The site on Protein C10 from Ditrysia posed a mixed chemical problem. Its helices set acidic and basic side chains close together, with a few leucines among them, while a neighbouring loop offered backbone hydrogen bonds beside hydrophobic side chains. A nanobody had to accommodate both surfaces at once.

The target sequence: MASLQSVTVDQVRLILTEIIEALESPDYAPKLDEAKEAAGNEMLKMMQIVFPMVVQIEMETIKRHGFINSREGIVQFTQLVREMERADTEVARLHSQVRAHYLPPVSISSTVDTSL

The starting nanobody: QVQLVESGGALVQPGGSLRLSCAASGFSISGYLMRWYRQAPGKEREWVAAINLGLGTTTYEDSVKGRFTISRDDARNTVYLQMNSLKPEDTAVYYCAALDLLSTGSYYSRRENEHWGQGTQVTVSS

Predicted starting complex, target first:
Amino acid sequence: MASLQSVTVDQVRLILTEIIEALESPDYAPKLDEAKEAAGNEMLKMMQIVFPMVVQIEMETIKRHGFINSREGIVQFTQLVREMERADTEVARLHSQVRAHYLPPVSISSTVDTSL
Amino acid sequence: QVQLVESGGALVQPGGSLRLSCAASGFSISGYLMRWYRQAPGKEREWVAAINLGLGTTTYEDSVKGRFTISRDDARNTVYLQMNSLKPEDTAVYYCAALDLLSTGSYYSRRENEHWGQGTQVTVSS
Repeated sequence: MASLQSVTVDQVRLILTEIIEALESPDYAPKLDEAKEAAGNEMLKMMQIVFPMVVQIEMETIKRHGFINSREGIVQFTQLVREMERADTEVARLHSQVRAHYLPPVSISSTVDTSL
Repeated sequence: QVQLVESGGALVQPGGSLRLSCAASGFSISGYLMRWYRQAPGKEREWVAAINLGLGTTTYEDSVKGRFTISRDDARNTVYLQMNSLKPEDTAVYYCAALDLLSTGSYYSRRENEHWGQGTQVTVSS
């Protein structure tokens, strides 16, 4: 059991940034792009093919920050992100960038041109 | 002055053991993410182990799990890496690193807040 008081917003921002850098690295981005093409922007296939690849990168990254490399560690990290993104717009922005790697681009949320 | 000083690197035989020390000065290691990295000749630096004092956890790269143990001594403000069952592939310069997450609100400059030691050479050879 880990204490939430001991993990800062700045650490979560750093971890999310490292996840994004790994997903977009020259070593990994082509593999992820191939998976996205195979999924064809279908939600079910994105979750079956692409999402596990993103989760693997997340698990390796949080391990380097001391989170246990397990389903419990991923759940713990995800809970921290969800709690922090309600109050920290940078965490919310970074988390949205991670989710964009496995959510189809047609997800309609009001973000498309609602700023005018 | 913030400093991390590694010591304990040596030449050892395969199967041997070695304990590295990382003494911190100018800051308290409490609440920080403390990590060990290593860099073999001609290779990129790779992460080895972390101790997250806030989470109370330790984590390890797969190839050292079960052989290496990261620990700390708060009274001496020092982090250790106990290395057992050493193999020739463990030969590298070992670096201690401390990530200070408390001194900035800027993501851009956060990487500049990681402090590094000078490294200590470990050679595993018969």

All structures and binding outcomes here were computed predictions, and none was measured. Residues are numbered sequentially along each chain, without an antibody scheme.

At the start, the binder's Arg35, Asn52, Thr57 and Thr59 hydrogen-bonded to the target backbone from Lys63 to Gly66, while CDR3 rested against the helix carrying target Asp10 to Leu14. A script chose the substitutions, and each trial was made from and compared with the best design so far, called the template.

The first trial put histidine in place of Leu33, lysine in place of Leu101 and leucine in place of Tyr107. The prediction placed this variant below the template. Leu33, in CDR1, had rested on target His65, while in CDR3 Leu101 had met target Asp10 and Gln11, and Tyr107 target Arg13. Making two packing leucines polar may have been costly, but the variant had no reliable modelled position from which to assign blame.

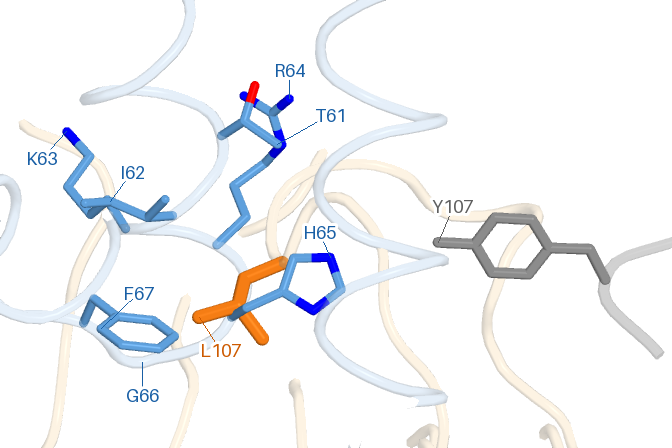
Leucine in place of Tyr107 is laid onto the earlier pose with target Thr61 to Phe67, the old side chain in gray, the new in orange and the target in blue. Throughout, dashed lines are the polar contacts of just the one model drawn; the text goes by what most predictions agree on, which may be fewer bonds.

The second trial put threonine in place of Ser28, alanine in place of Gly54 and arginine in place of Tyr107. Compared with the template, predicted binding was better, and all three were carried forward. Position 28 made no lasting contact before or after, Ala54 kept the backbone hydrogen bond to target Ser6, and Arg107 gave up the tyrosine's packing against target Arg13. These contacts did not explain the gain.

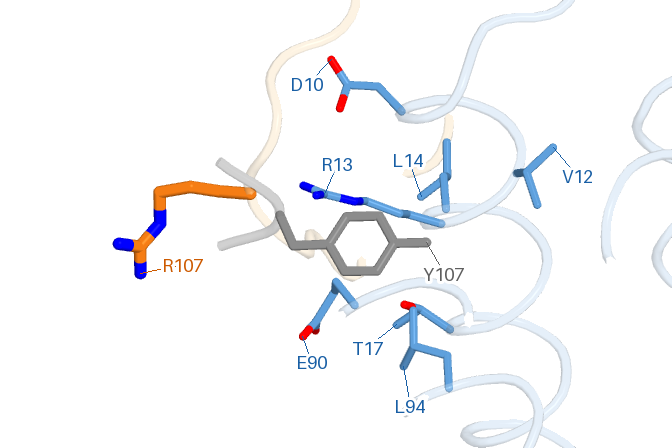
Arginine in place of Tyr107 is shown with target residues including Asp10, Arg13 and Glu90.

The third variant, with asparagine in place of Arg35, valine in place of Leu101 and asparagine in place of Ser106, was predicted to bind worse and was dropped. Arg35 had bonded to the backbone of target Arg64. Leu101 had touched target Gln11 and, through its own backbone, Thr8, whereas Ser106 had no regular partner. The shorter side chains at 35 and 101 may have lacked reach, although the new complex was too uncertain to confirm this.

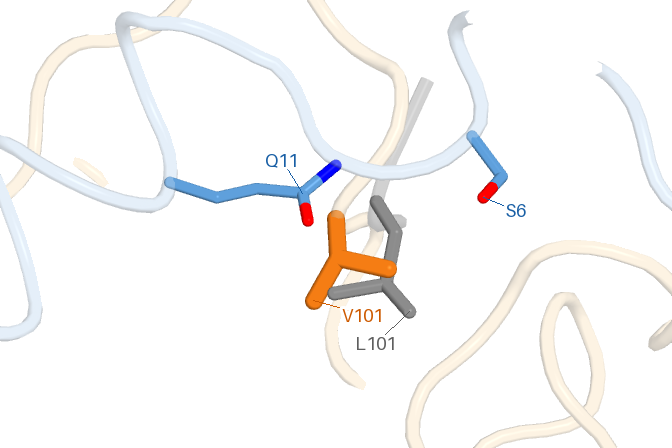
Valine in place of Leu101 is laid onto the earlier pose with target Ser6 and Gln11.

In the fourth trial, phenylalanine in place of Leu33 and isoleucine in place of Leu102 made for a far worse predicted binder. Leu102 had only grazed target Thr8, while Leu33 had sat against target His65. An aromatic ring might have crowded that spot, but the variant could not be placed with confidence, and the two effects could not be separated.

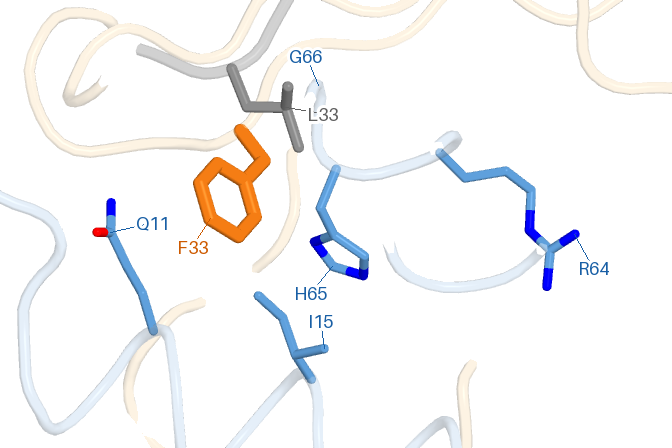
Phenylalanine in place of Leu33 is shown with target Gln11, Ile15 and Arg64 to Gly66.

Given tryptophan in place of Arg35, threonine in place of Leu101 and valine in place of Ser109, the binder of the fifth trial was expected to bind worse. No dependable pose emerged. Ser109 had held no steady contact, so suspicion fell on Arg35's bond to target Arg64 and Leu101's packing against target Gln11. Tryptophan can donate a hydrogen bond, but its rigid ring cannot follow arginine's flexible path to a backbone carbonyl.

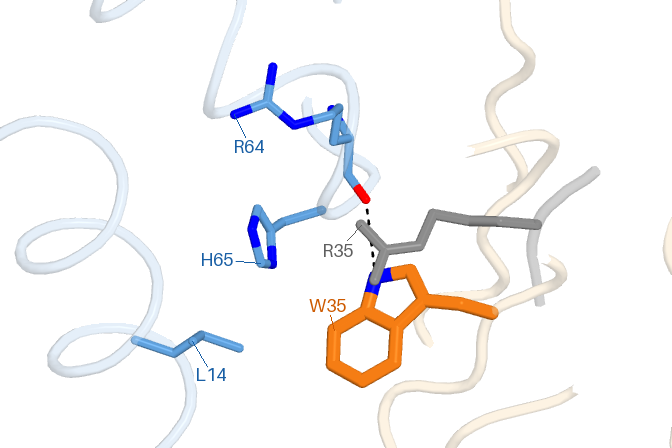
Tryptophan in place of Arg35 is shown with target Leu14, Arg64 and His65.

The sixth trial introduced serine in place of Asn52, histidine in place of Ala54 and lysine in place of Ser106. Their effect was to lower predicted affinity sharply. Asn52 had bonded to the backbone of target His65, and the backbone of Ala54 to target Ser6, while Ser106 had been free. Serine may have been too short or histidine too bulky for this part of CDR2, though the new contacts remained unresolved.

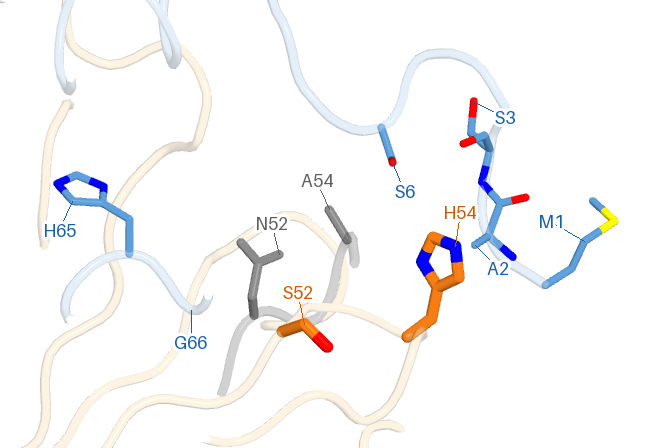
Histidine in place of Ala54 and serine in place of Asn52 are laid onto the earlier pose with target residues including Ser6, His65 and Gly66.

The seventh trial put glycine in place of Ser103 and isoleucine in place of Ser109. The calculation ranked the pair above the template, and both were kept. Neither serine had engaged the target steadily. Now Gly103 brushed target Asp10, and Ile109 lay against target Asp10, Gln11 and Leu14. The salt bridge to target Glu21 also passed from binder Arg110 to Arg111. A branched hydrocarbon covering the helix plausibly helped, but glycine's flexibility could also have let the loop settle.

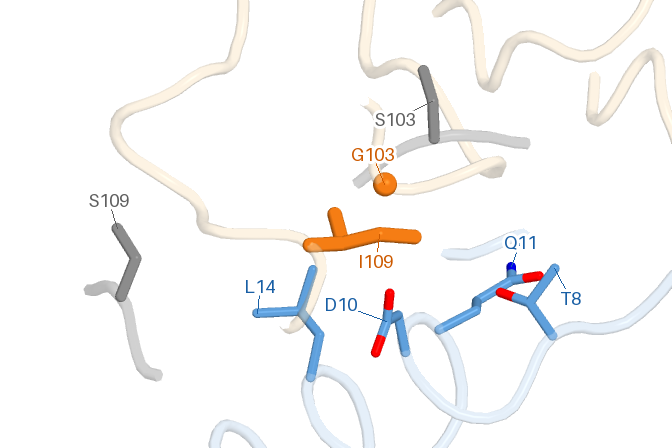
Isoleucine in place of Ser109 and glycine in place of Ser103 are shown with target Thr8, Asp10, Gln11 and Leu14, the old binder laid onto the new pose.

The eighth trial set phenylalanine in place of Leu101 against the template, and the prediction came out worse. Leucine had packed against target Gln11, whereas phenylalanine found no stable contact. Because this substitution came alone, it suggested that shape mattered here and that a larger hydrophobic surface was no replacement for fit.

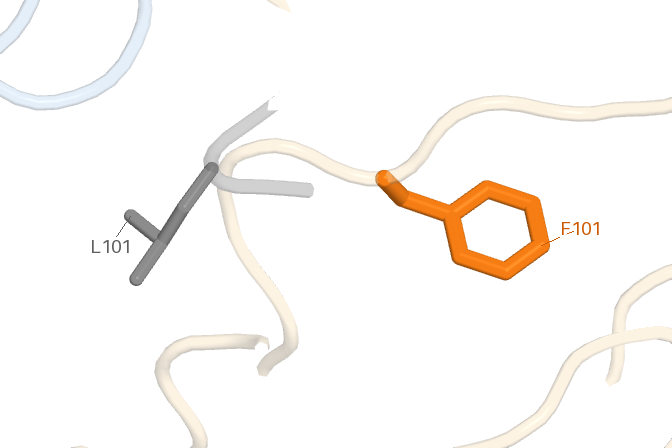
Phenylalanine in place of Leu101 is shown with the old binder laid onto the new pose and no target residue near enough to draw.

The ninth variant, with glutamine in place of Leu33 and serine in place of Leu101, was discarded with far weaker predicted binding. The leucines had covered target His65 and Gln11, respectively. Even polar residues offer carbon surfaces to pack against, and polar replacements may have covered these poorly. Without a trustworthy pose, that remained an inference.

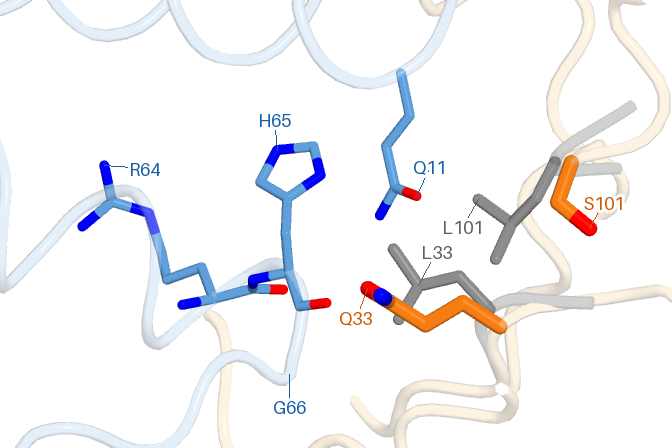
Glutamine in place of Leu33 and serine in place of Leu101 are laid onto the earlier pose with target Gln11 and Arg64 to Gly66.

In the tenth trial, aspartate in place of Arg107 made for a worse binder in the prediction. In this template the arginine had lightly touched target Asp10, and the aspartate kept no steady contact. So little contact was lost that charge offered a likelier explanation: a negative side chain may have been unwelcome near the target's carboxylate.

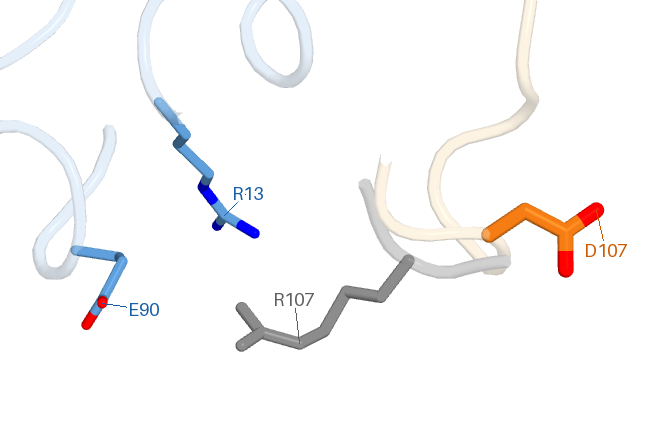
Aspartate in place of Arg107 is shown with target Arg13 and Glu90.

Given asparagine in place of Gly56 and arginine in place of Tyr108, the binder of the eleventh trial was expected to bind better, and it became the template. Neither old residue had a consistent partner. Asn56 just reached target Ala2, while Arg108 formed a salt bridge with target Asp10 close to the like charge of target Arg13. The attraction may have outweighed the repulsion, although neither substitution was tested alone.

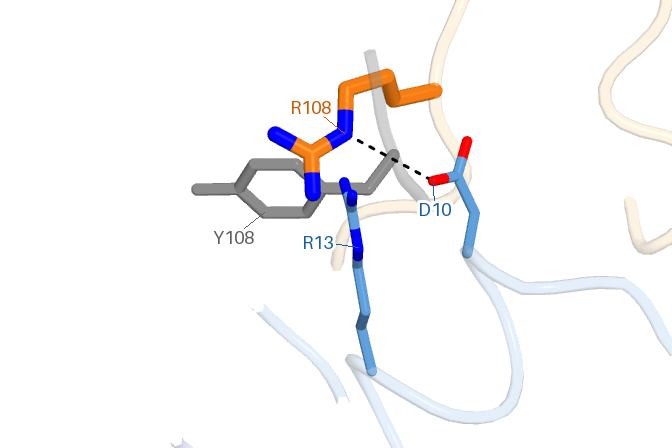
Arginine in place of Tyr108 is shown with target Asp10 and Arg13.

The twelfth trial put serine in place of Leu102. Its effect was to raise predicted affinity, and it joined the template. Neither residue held a steady contact with the target at this stage, so the contacts did not account for the gain. A small polar side chain may simply have suited this part of CDR3.

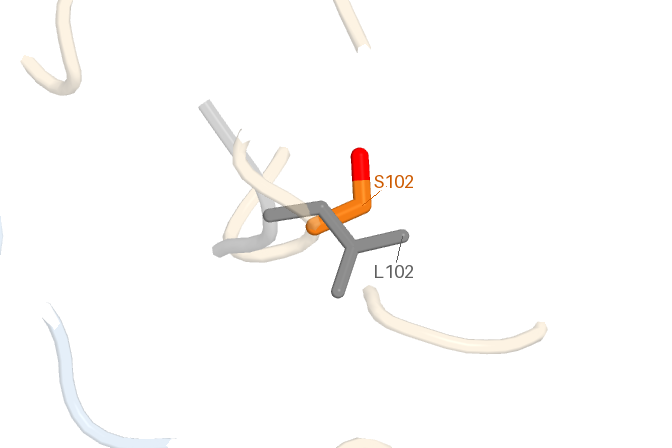
Serine in place of Leu102 is shown with no target residue near enough to draw.

The thirteenth trial put tyrosine in place of Leu33 and tyrosine in place of Arg108. The prediction placed it far below the template, with no credible pose. It removed both the leucine against target His65 and the charge paired with target Asp10. Earlier templates had accommodated Tyr108, which hinted that the ring at 33 was the more disruptive change.

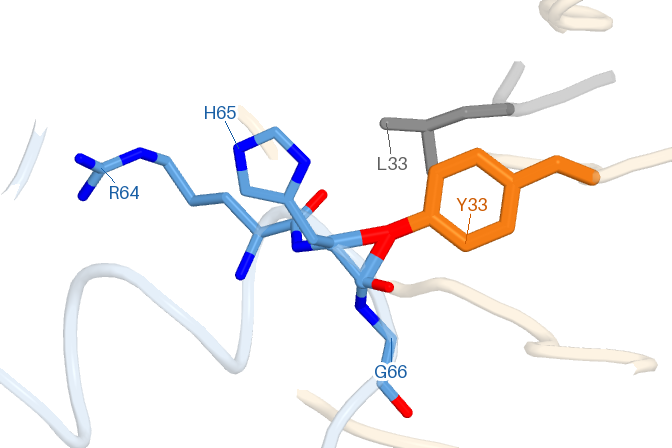
Tyrosine in place of Leu33 is shown with target Arg64, His65 and Gly66.

The fourteenth trial compared isoleucine in place of Leu101 and proline in place of Ile109 with the template. Predicted binding was about equivalent, and the template stayed. Ile101 still met target Gln11. Ile109 had by then been touching target Asp10 and Gln11, and proline retained only Asp10, at no evident net cost.

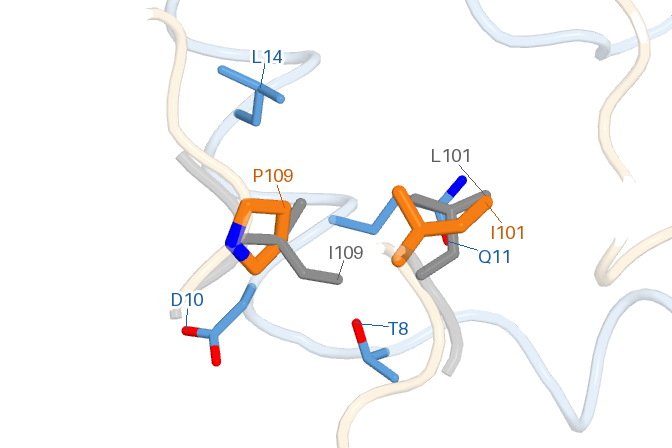
Proline in place of Ile109 and isoleucine in place of Leu101 are shown with target Thr8, Asp10, Gln11 and Leu14.

The fifteenth variant, with only isoleucine in place of Leu101, brought no clear predicted gain or loss and was not adopted. Both isomers packed against target Gln11, suggesting that this position tolerated different branching in an aliphatic side chain of the same size.

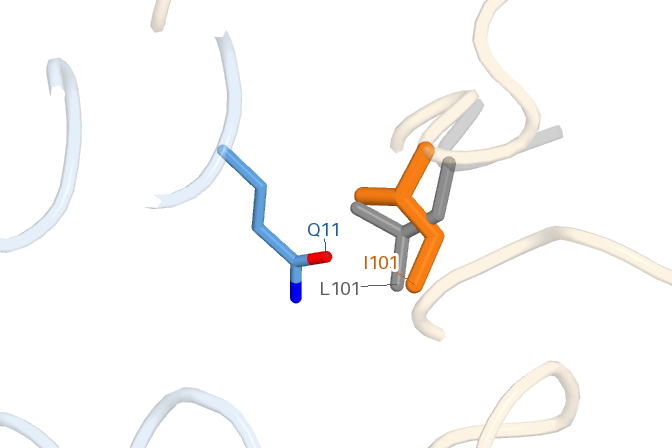
Isoleucine in place of Leu101 is shown with target Gln11.

The best design was therefore that of the twelfth trial, carrying Thr28, Ala54, Asn56, Ser102, Gly103, Arg107, Arg108 and Ile109. It was predicted to bind far better than the starting nanobody, with moderate confidence in the modelled interface.

Its sequence: QVQLVESGGALVQPGGSLRLSCAASGFTISGYLMRWYRQAPGKEREWVAAINLALNTTTYEDSVKGRFTISRDDARNTVYLQMNSLKPEDTAVYYCAALDLSGTGSRRIRRENEHWGQGTQVTVSS

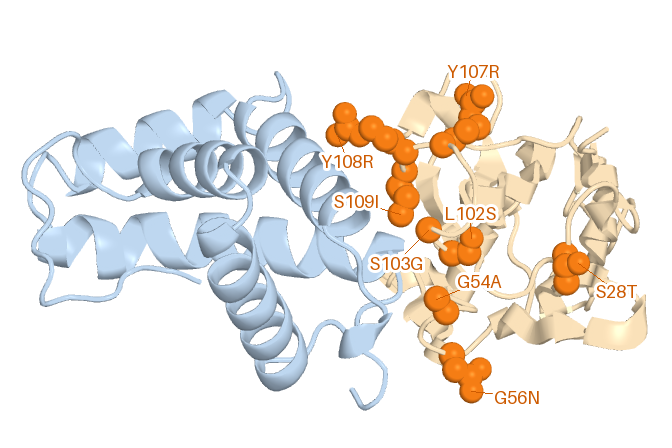
The final complex is shown with the target in pale blue, the binder in pale orange and the side chains that differ from the start as orange spheres.

The predictions favored a binder that held the target backbone from Lys63 to Gly66 through hydrogen-bonding side chains, namely Arg35, Asn52, Thr57 and Thr59. Around these, binder Leu33 packed against target His65, Trp47 against target Lys63 and Arg64, and Leu55 against target Phe67, while Asp62 paired with target Lys63. Of this group, only positions 33, 35 and 52 were varied. Every such variant fared worse, whether Leu33 became aromatic or polar or one of those hydrogen bonders was replaced, though always alongside other substitutions.

Along the helix, the predictions favored leucine or isoleucine at binder position 101 against target Gln11, a compact nonpolar residue at 109, and serine over leucine at 102. They also favored positive charge facing the target's acids, with binder Arg108 on Asp10 and binder Arg111 on Glu18 and Glu21. The clearest things to avoid, each tested alone, were phenylalanine at 101 and aspartate at 107.